The target is a PIN domain-containing protein from Methylocystis.

Target sequence: MLDTNISSFIIRKASEPLKRHLEKTPPADLSVSVLTEAELRFGVAKTAHATNLARLVENFLSHVAILPWTSEAAAEYALLRCDPAAKGLSLTNMDMLIAAHARAAGAVLVTNDAALLKLAPIMKVVDWTRDS

Starting nanobody, numbered sequentially along the chain: QVQLVESGGGLVQAGGSLRLSCAASRRSEGIAEMAWFRQAPGKEREFVAKIIWLKSITTYGDSVKGRFTISRDNAEYLVYLQMDSLKPEDTAVYYCAASNWYDVLYLNDEFKYWGQGTQVTVSS

Folding the sequences together gives this model.
Amino acid sequence: MLDTNISSFIIRKASEPLKRHLEKTPPADLSVSVLTEAELRFGVAKTAHATNLARLVENFLSHVAILPWTSEAAAEYALLRCDPAAKGLSLTNMDMLIAAHARAAGAVLVTNDAALLKLAPIMKVVDWTRDS
Amino acid sequence: QVQLVESGGGLVQAGGSLRLSCAASRRSEGIAEMAWFRQAPGKEREFVAKIIWLKSITTYGDSVKGRFTISRDNAEYLVYLQMDSLKPEDTAVYYCAASNWYDVLYLNDEFKYWGQGTQVTVSS
Repeated sequence: MLDTNISSFIIRKASEPLKRHLEKTPPADLSVSVLTEAELRFGVAKTAHATNLARLVENFLSHVAILPWTSEAAAEYALLRCDPAAKGLSLTNMDMLIAAHARAAGAVLVTNDAALLKLAPIMKVVDWTRDS
Repeated sequence: QVQLVESGGGLVQAGGSLRLSCAASRRSEGIAEMAWFRQAPGKEREFVAKIIWLKSITTYGDSVKGRFTISRDNAEYLVYLQMDSLKPEDTAVYYCAASNWYDVLYLNDEFKYWGQGTQVTVSS
């Protein structure tokens, strides 16, 4: 599961290591949360004269699996927010919702956010903007 | 390398129907989009229809909207073009085309893989 920032990097073609990781990933395994869709669509809606950005966002969203929010993801959010491993991290509510969604889906969260990467003890999280 | 093989072309009366097929010779794991184009003698190649593989999202050229339907077979790596209410102006060589998802997502590329084409002739 790609977070919103990684999705933005793909749309803007901003990372060579990210391209290399994408080349190794079957298209069917690539997903985003519906919450990432919401954030990308908001980024278009708030931008004046966004015809080209809108086209790029629609193209990206058309080629990835968009996972709906579920009651299971809501349960994982509650557990994650109370987890000692998440305490003291600078996570927004949106970051926690996306991380919980990745856990509920059994997905690896792809992010470059340092706070999300510190969740590694309790979930699968990787940074594809770094060469491994 | 993806190889594309078209079939189902032929001669048909105006107002008739024809179904074209395109088989991908490789697994479709790298294919993001498949499309049909056509070229009439002395004319430029024209977009006919496109399908986004993962979500089966379809797009049509204005000249074929409401008459042609693109579809896929999930089990067989096949794409179909159902052509209804055929007109003499639909006479062309029809080409199957494909692009991989890396090219679509990262490079915004055009279709890289092309079939040899199949002739469709619509008699009045």

Nothing here is measured in a lab: the structures are computed, and each effect is judged by how a prediction model rates the interface.

## Step 1: Positions 101 and 108

Problem: How does Trp101Leu + Asn108Arg, both in the binder's CDR3, compare with the starting design?

Solution: It ranks far higher and becomes the incumbent, the design that further substitutions build on. Trp101 lies against target Leu22, Pro27 and Leu30, whereas the smaller leucine meets target Leu22 and His63. Asn108 only grazes the target, and Arg108 makes no lasting contact. Nearby, binder Tyr106 trades a hydrogen bond to the target backbone at Ser15 for bonds at Ile10 and Lys13. Less bulk at 101 may let the loop settle better, but neither substitution can be credited alone.

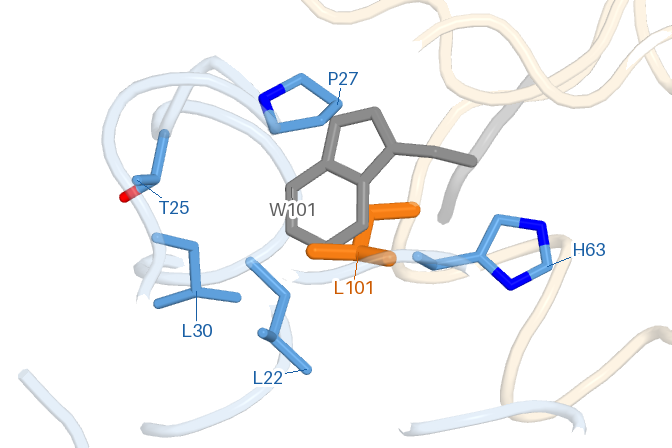
Trp101Leu, with the old side chain in gray, the new one in orange, and target Leu22, Pro27, Leu30 and His63 in blue. The close-ups each come from a single predicted structure, whose polar contacts are dashed; the discussion ignores those that don't recur across predictions.

## Step 2: Position 102

Problem: What follows when Tyr102Val replaces a CDR3 aromatic ring with a short, branched side chain?

Solution: The substitution is predicted to be advantageous and is carried forward. Valine touches the same target helix residues as tyrosine: Lys19, Leu22 and Glu23. Binder Leu101 exchanges target Leu22 for Pro27, while Tyr106 gains target Lys19 and loses its hydrogen bond to Ile10. A compact residue seems sufficient here and may leave its neighbors more room.

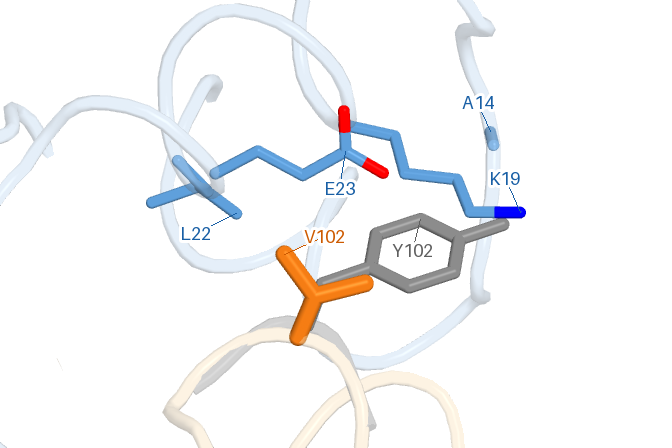
Tyr102Val beside target Lys19, Leu22 and Glu23.

## Step 3: Positions 55 and 107

Problem: How does the binder fare with Lys55Met + Leu107Ile, in CDR2 and CDR3 respectively?

Solution: It underperforms in silico, so the incumbent stays. Lys55 hydrogen-bonds to the backbone of target Leu61 and Val64 and rests against Ser62. Methionine has no side-chain donor and only skims this surface. Position 107 gives up just a faint contact with target Lys13. The lost hydrogen bonds are the likelier cause, although the pair is not separated.

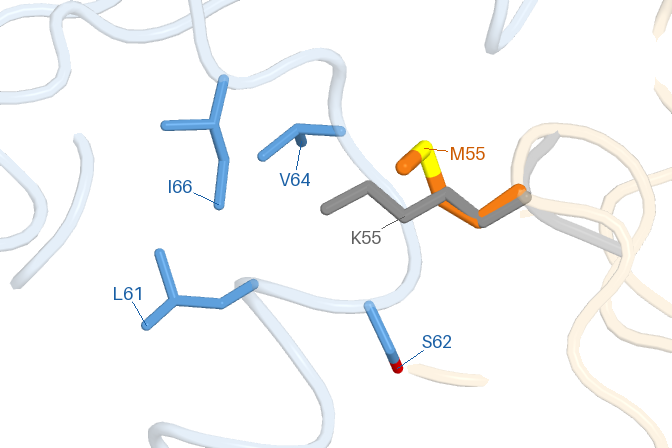
Lys55Met near target Leu61, Ser62 and Val64.

## Step 4: Position 102

Problem: Val102Thr keeps the branched shape in CDR3 but introduces a hydroxyl. Does that matter?

Solution: The ranking is about the same, and valine stays. Threonine still meets target Lys19, Leu22 and Glu23, though binder Leu101 loses target Pro27. On this partly charged patch, compact shape appears to count for more than a wholly nonpolar surface.

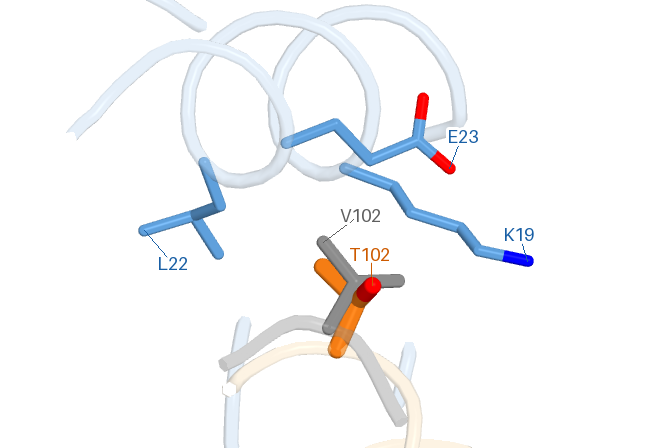
Val102Thr with target Lys19, Leu22 and Glu23.

## Step 5: Position 107

Problem: What does a positive charge do when Leu107Lys brings it into CDR3?

Solution: It is predicted to be tolerated, without a gain, and is not kept. Leucine only brushes target Lys13, and lysine finds no stable partner. This suggests that position 107 contributes little to the interface.

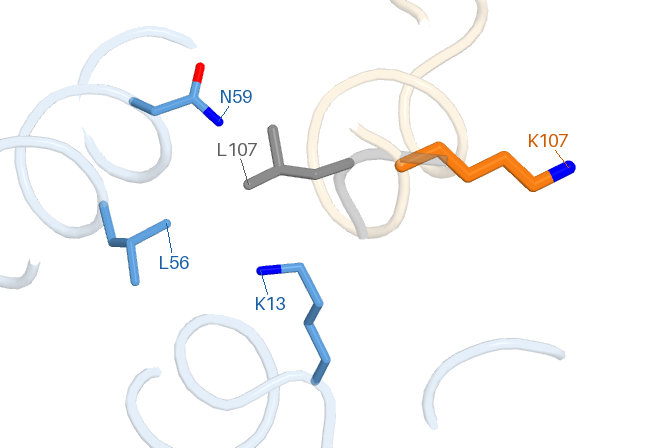
Leu107Lys with target Lys13, Leu56 and Asn59.

## Step 6: Positions 54 and 106

Problem: Leu54Ile + Tyr106Glu reshapes a CDR2 side chain and puts an acid in CDR3. Where does it rank?

Solution: It ranks lower than the incumbent and is dropped. Tyr106 lies against target Lys13, Lys19 and Leu22 and hydrogen-bonds to the Ala14 backbone. Glutamate replaces all of this with a salt bridge to Lys19. Ile54 keeps target Ala65 but exchanges Val64 for Ala28 and His63. An ion pair may be poor compensation for the ring's broad contact, though either substitution could contribute.

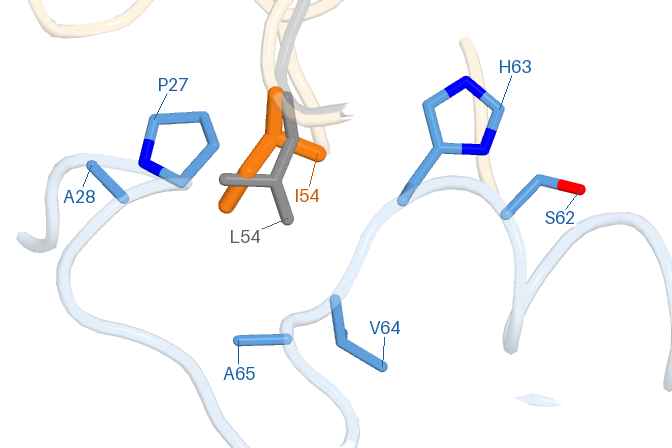
Leu54Ile among target Ala28, His63, Val64 and Ala65.

## Step 7: Position 105

Problem: How does the interface respond to Leu105Asp, which puts a short acid in CDR3?

Solution: Predicted affinity is far lower, so leucine remains. Leu105 nestles against target Ile10 and Phe60, while aspartate manages only a glancing contact with Lys13. The binder shifts on the target, and the Val104 backbone hydrogen-bonds to target Lys13 instead of Asn59. The likely reason is that a carboxylate is costly to strip of water and gains little from this hydrophobic patch.

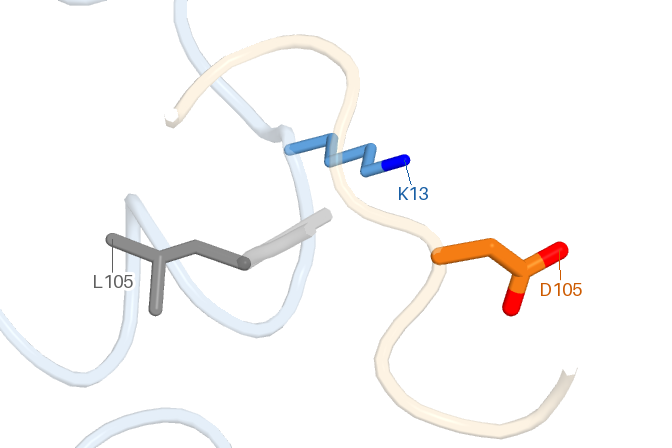
Leu105Asp near target Lys13, with the old binder laid onto the new pose.

## Step 8: Position 101

Problem: What is the effect of a longer acid elsewhere in CDR3, Leu101Glu?

Solution: It is predicted to be severely damaging and is discarded. Leucine contacts target Pro27 and His63, and glutamate contacts target Pro27 and Leu30. The side chain still reaches the surface, so the penalty probably comes from placing a charge beside nonpolar residues. Touching a patch is different from suiting it chemically.

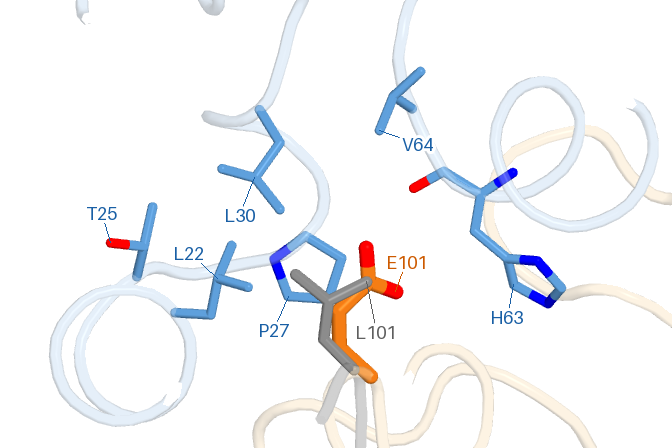
Leu101Glu beside target Pro27, Leu30 and His63.

## Step 9: Position 30

Problem: Gly30Asp adds an acidic side chain to the binder's CDR1. What changes?

Solution: Predicted affinity is essentially unchanged, and the incumbent stands. Both residues make only marginal contact with target Pro27, so the aspartate apparently neither adds a useful interaction nor disturbs one.

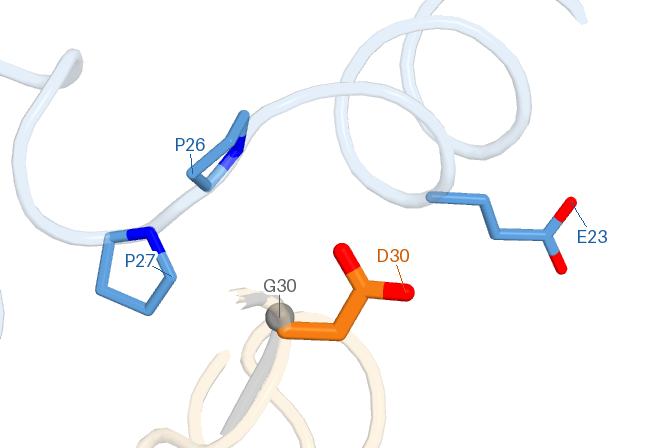
Gly30Asp near target Glu23, Pro26 and Pro27.

## Step 10: Position 52

Problem: Ile52Leu exchanges one isomer for another in CDR2. How does it compare?

Solution: The variant ranks lower, and isoleucine is retained. Both side chains sit against target Ser62 and His63, so their own contacts do not explain the result. Binder Ile57 does lose its contact with Ser62, hinting that branching at 52 influences the surrounding loop.

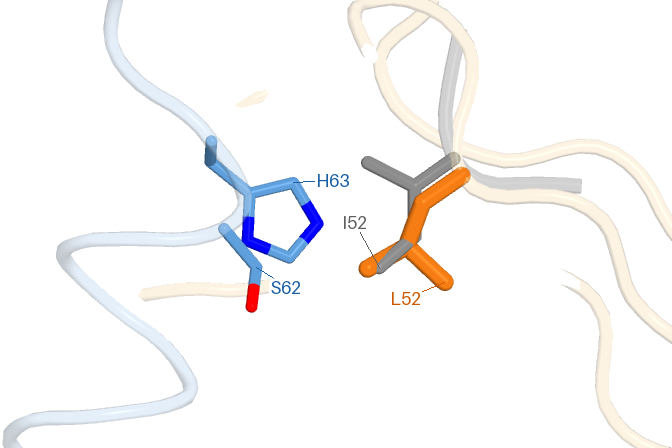
Ile52Leu against target Ser62 and His63.

## Step 11: Position 105

Problem: What happens when Leu105Tyr places an aromatic ring in CDR3?

Solution: The design ranks level with the incumbent, which keeps leucine. Tyrosine preserves the contacts with target Ile10 and Phe60, reaches His63 and hydrogen-bonds to the Phe60 backbone. These additions bring no evident benefit. Taken with the aspartate result, this suggests that covering the hydrophobic patch is what matters.

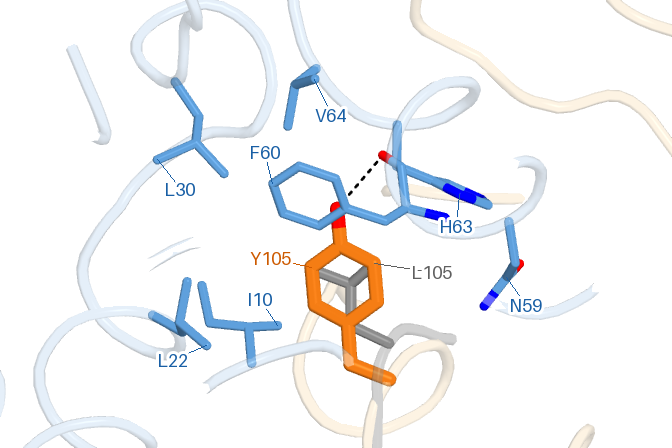
Leu105Tyr among target Ile10, Phe60 and His63.

## Step 12: Positions 54 and 107

Problem: How does Leu54Phe + Leu107Ile perform, with a ring in CDR2 and altered branching in CDR3?

Solution: The pair is predicted to be damaging and is set aside. Phe54 keeps target Val64 and Ala65 and adds His63, while position 107 loses its light touch on target Lys13. The contacts offer no clear explanation. Since 107 accepts lysine, an awkward fit of the ring at 54 is plausible but unproven.

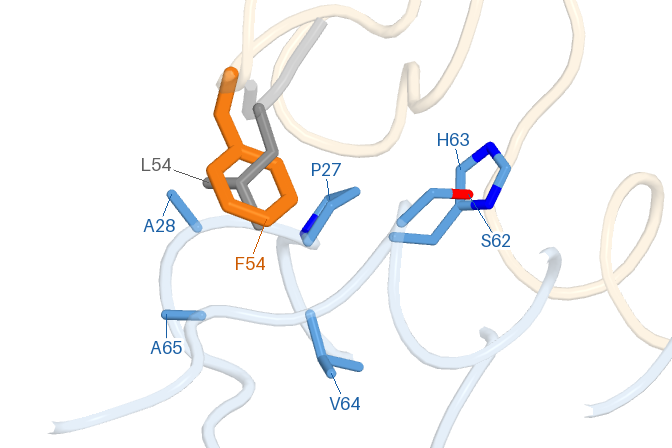
Leu54Phe beside target His63, Val64 and Ala65.

## Step 13: Position 30

Problem: What does Gly30Leu do by adding a nonpolar side chain to CDR1?

Solution: It outperforms the incumbent in silico and takes its place. Where glycine scarcely reaches target Pro27, binder Leu30 lies along target Lys24, Thr25 and Pro26, at the end of a helix and the loop beyond. Binder Ile57 loosens from target Ser62. Because aspartate brings no gain here, the benefit probably comes from leucine's nonpolar reach more than from simply removing a flexible glycine.

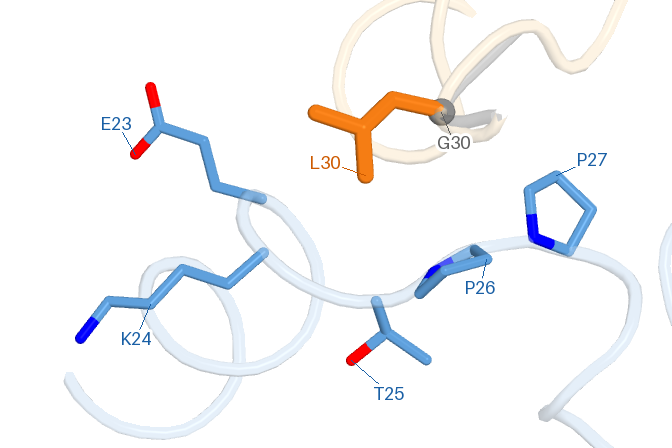
Gly30Leu alongside target Lys24, Thr25, Pro26 and Pro27.

## Step 14: Position 105

Problem: With binder Leu30 in place, how does Leu105Tyr in CDR3 fare?

Solution: Again it is predicted to be tolerated, with no advantage, and is not adopted. Both residues cover target Ile10 and Phe60. Tyrosine adds His63 and a hydrogen bond to the Phe60 backbone, but lacks the bond that leucine's backbone now makes to target Lys13. The shared hydrophobic contact still looks like the essential feature.

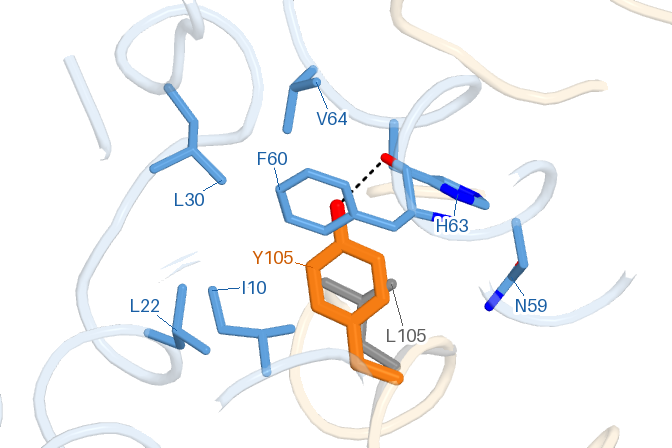
Leu105Tyr with target Ile10, Phe60 and His63.

## Step 15: Position 57

Problem: Ile57Ser makes a CDR2 side chain small and polar. What is the result?

Solution: The ranking hardly moves, and isoleucine stays. In this incumbent Ile57 only grazes target Ser62, and serine has no persistent contact, so there seems to be little to lose.

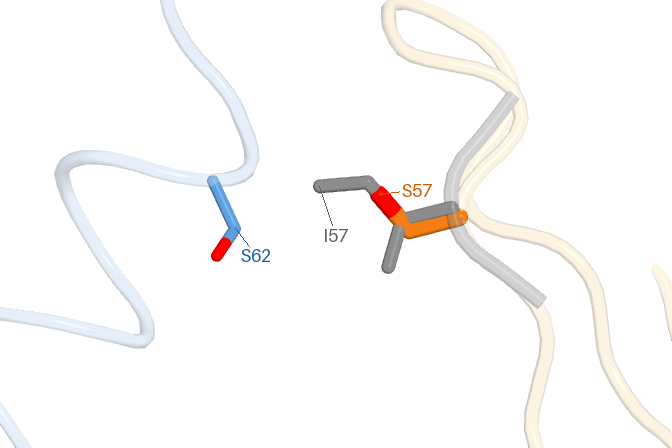
Ile57Ser near target Ser62.

## Step 16: Position 101

Problem: How does a flexible, unbranched side chain do in CDR3, as Leu101Met?

Solution: Predicted affinity is about equal, leaving the incumbent in place. Methionine keeps leucine's contact with target Pro27 and adds target Leu30 and His63, while binder Leu105 loses its backbone hydrogen bond to target Lys13. Either medium-sized nonpolar residue appears to suit this site.

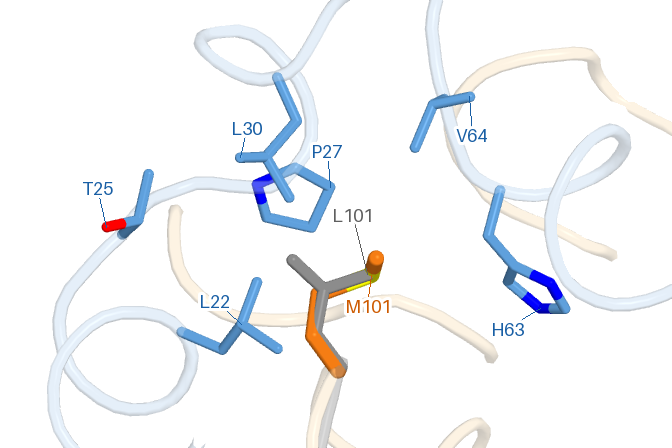
Leu101Met among target Pro27, Leu30 and His63.

## Step 17: Positions 101 and 104

Problem: Leu101Ser + Val104Ile shrinks one CDR3 side chain and enlarges another. What is the net effect?

Solution: The design ranks far lower and is not kept. Leu101 rests on target Pro27, but serine only skims Thr25, Pro27 and Leu30 of the target. Ile104 preserves valine's backbone hydrogen bond to target Asn59 and its contact with His63. Binder Leu105 loses target Ile10 and its bond to Lys13. Reduced nonpolar contact at 101 is a reasonable explanation, though Ile104 may also disturb the loop.

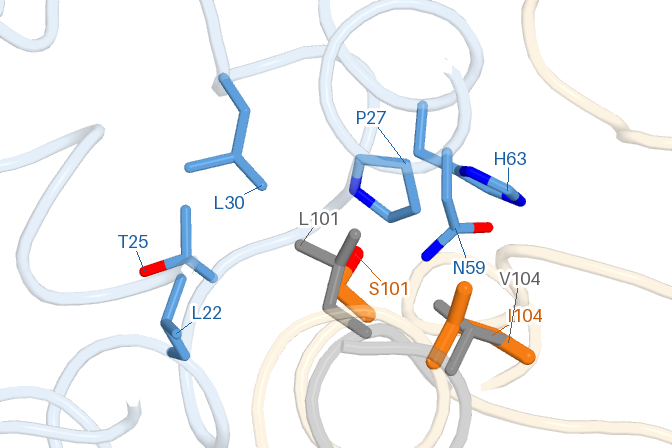
Leu101Ser + Val104Ile with target Pro27, Leu30, Asn59 and His63.

## What this target wants

The best design carries Gly30Leu + Trp101Leu + Tyr102Val + Asn108Arg. It ranks far higher than the start, and its interface is predicted with confidence.

Final sequence: QVQLVESGGGLVQAGGSLRLSCAASRRSELIAEMAWFRQAPGKEREFVAKIIWLKSITTYGDSVKGRFTISRDNAEYLVYLQMDSLKPEDTAVYYCAASNLVDVLYLRDEFKYWGQGTQVTVSS

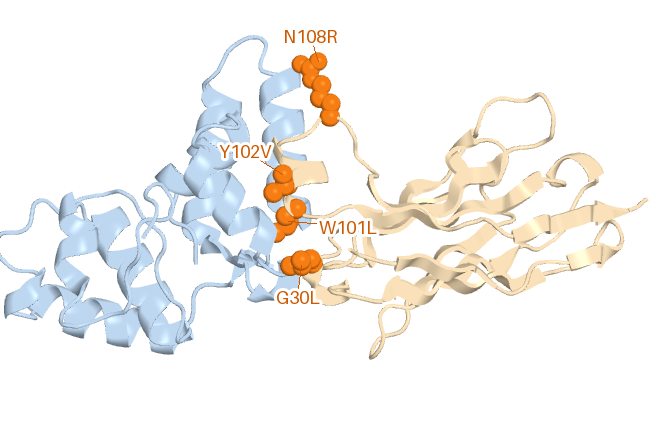
The final complex, with the target in pale blue, the binder in pale orange and the substituted side chains as orange spheres.

In CDR3, the predictions favor leucine or methionine at 101 against target Pro27, compact valine or threonine at 102 against the helix bearing target Leu22, and leucine or tyrosine at 105 over target Ile10 and Phe60. Binder Val104 supplies a backbone hydrogen bond to target Asn59. Tyr106 spans target Ile10, Lys13, Lys19 and Leu22 and seems worth keeping, although its replacement is tested only in a pair.

In CDR2, they favor isoleucine at 52 against target Ser62 and His63. Paired substitutions also lend tentative support to Leu54 and to Lys55, which donates hydrogen bonds to the target backbone. In CDR1, leucine at 30 extends the interface to target Lys24 through Pro26, while the untested Glu29 and Glu33 meet target Pro26 and His63 respectively. Binder positions 57 and 107 look permissive.

The predictions argue most strongly against acids at binder positions 101 and 105 and, with less certainty, against serine at 101. They also caution against assuming that an isomer is interchangeable, or that extra contacts alone make a better design.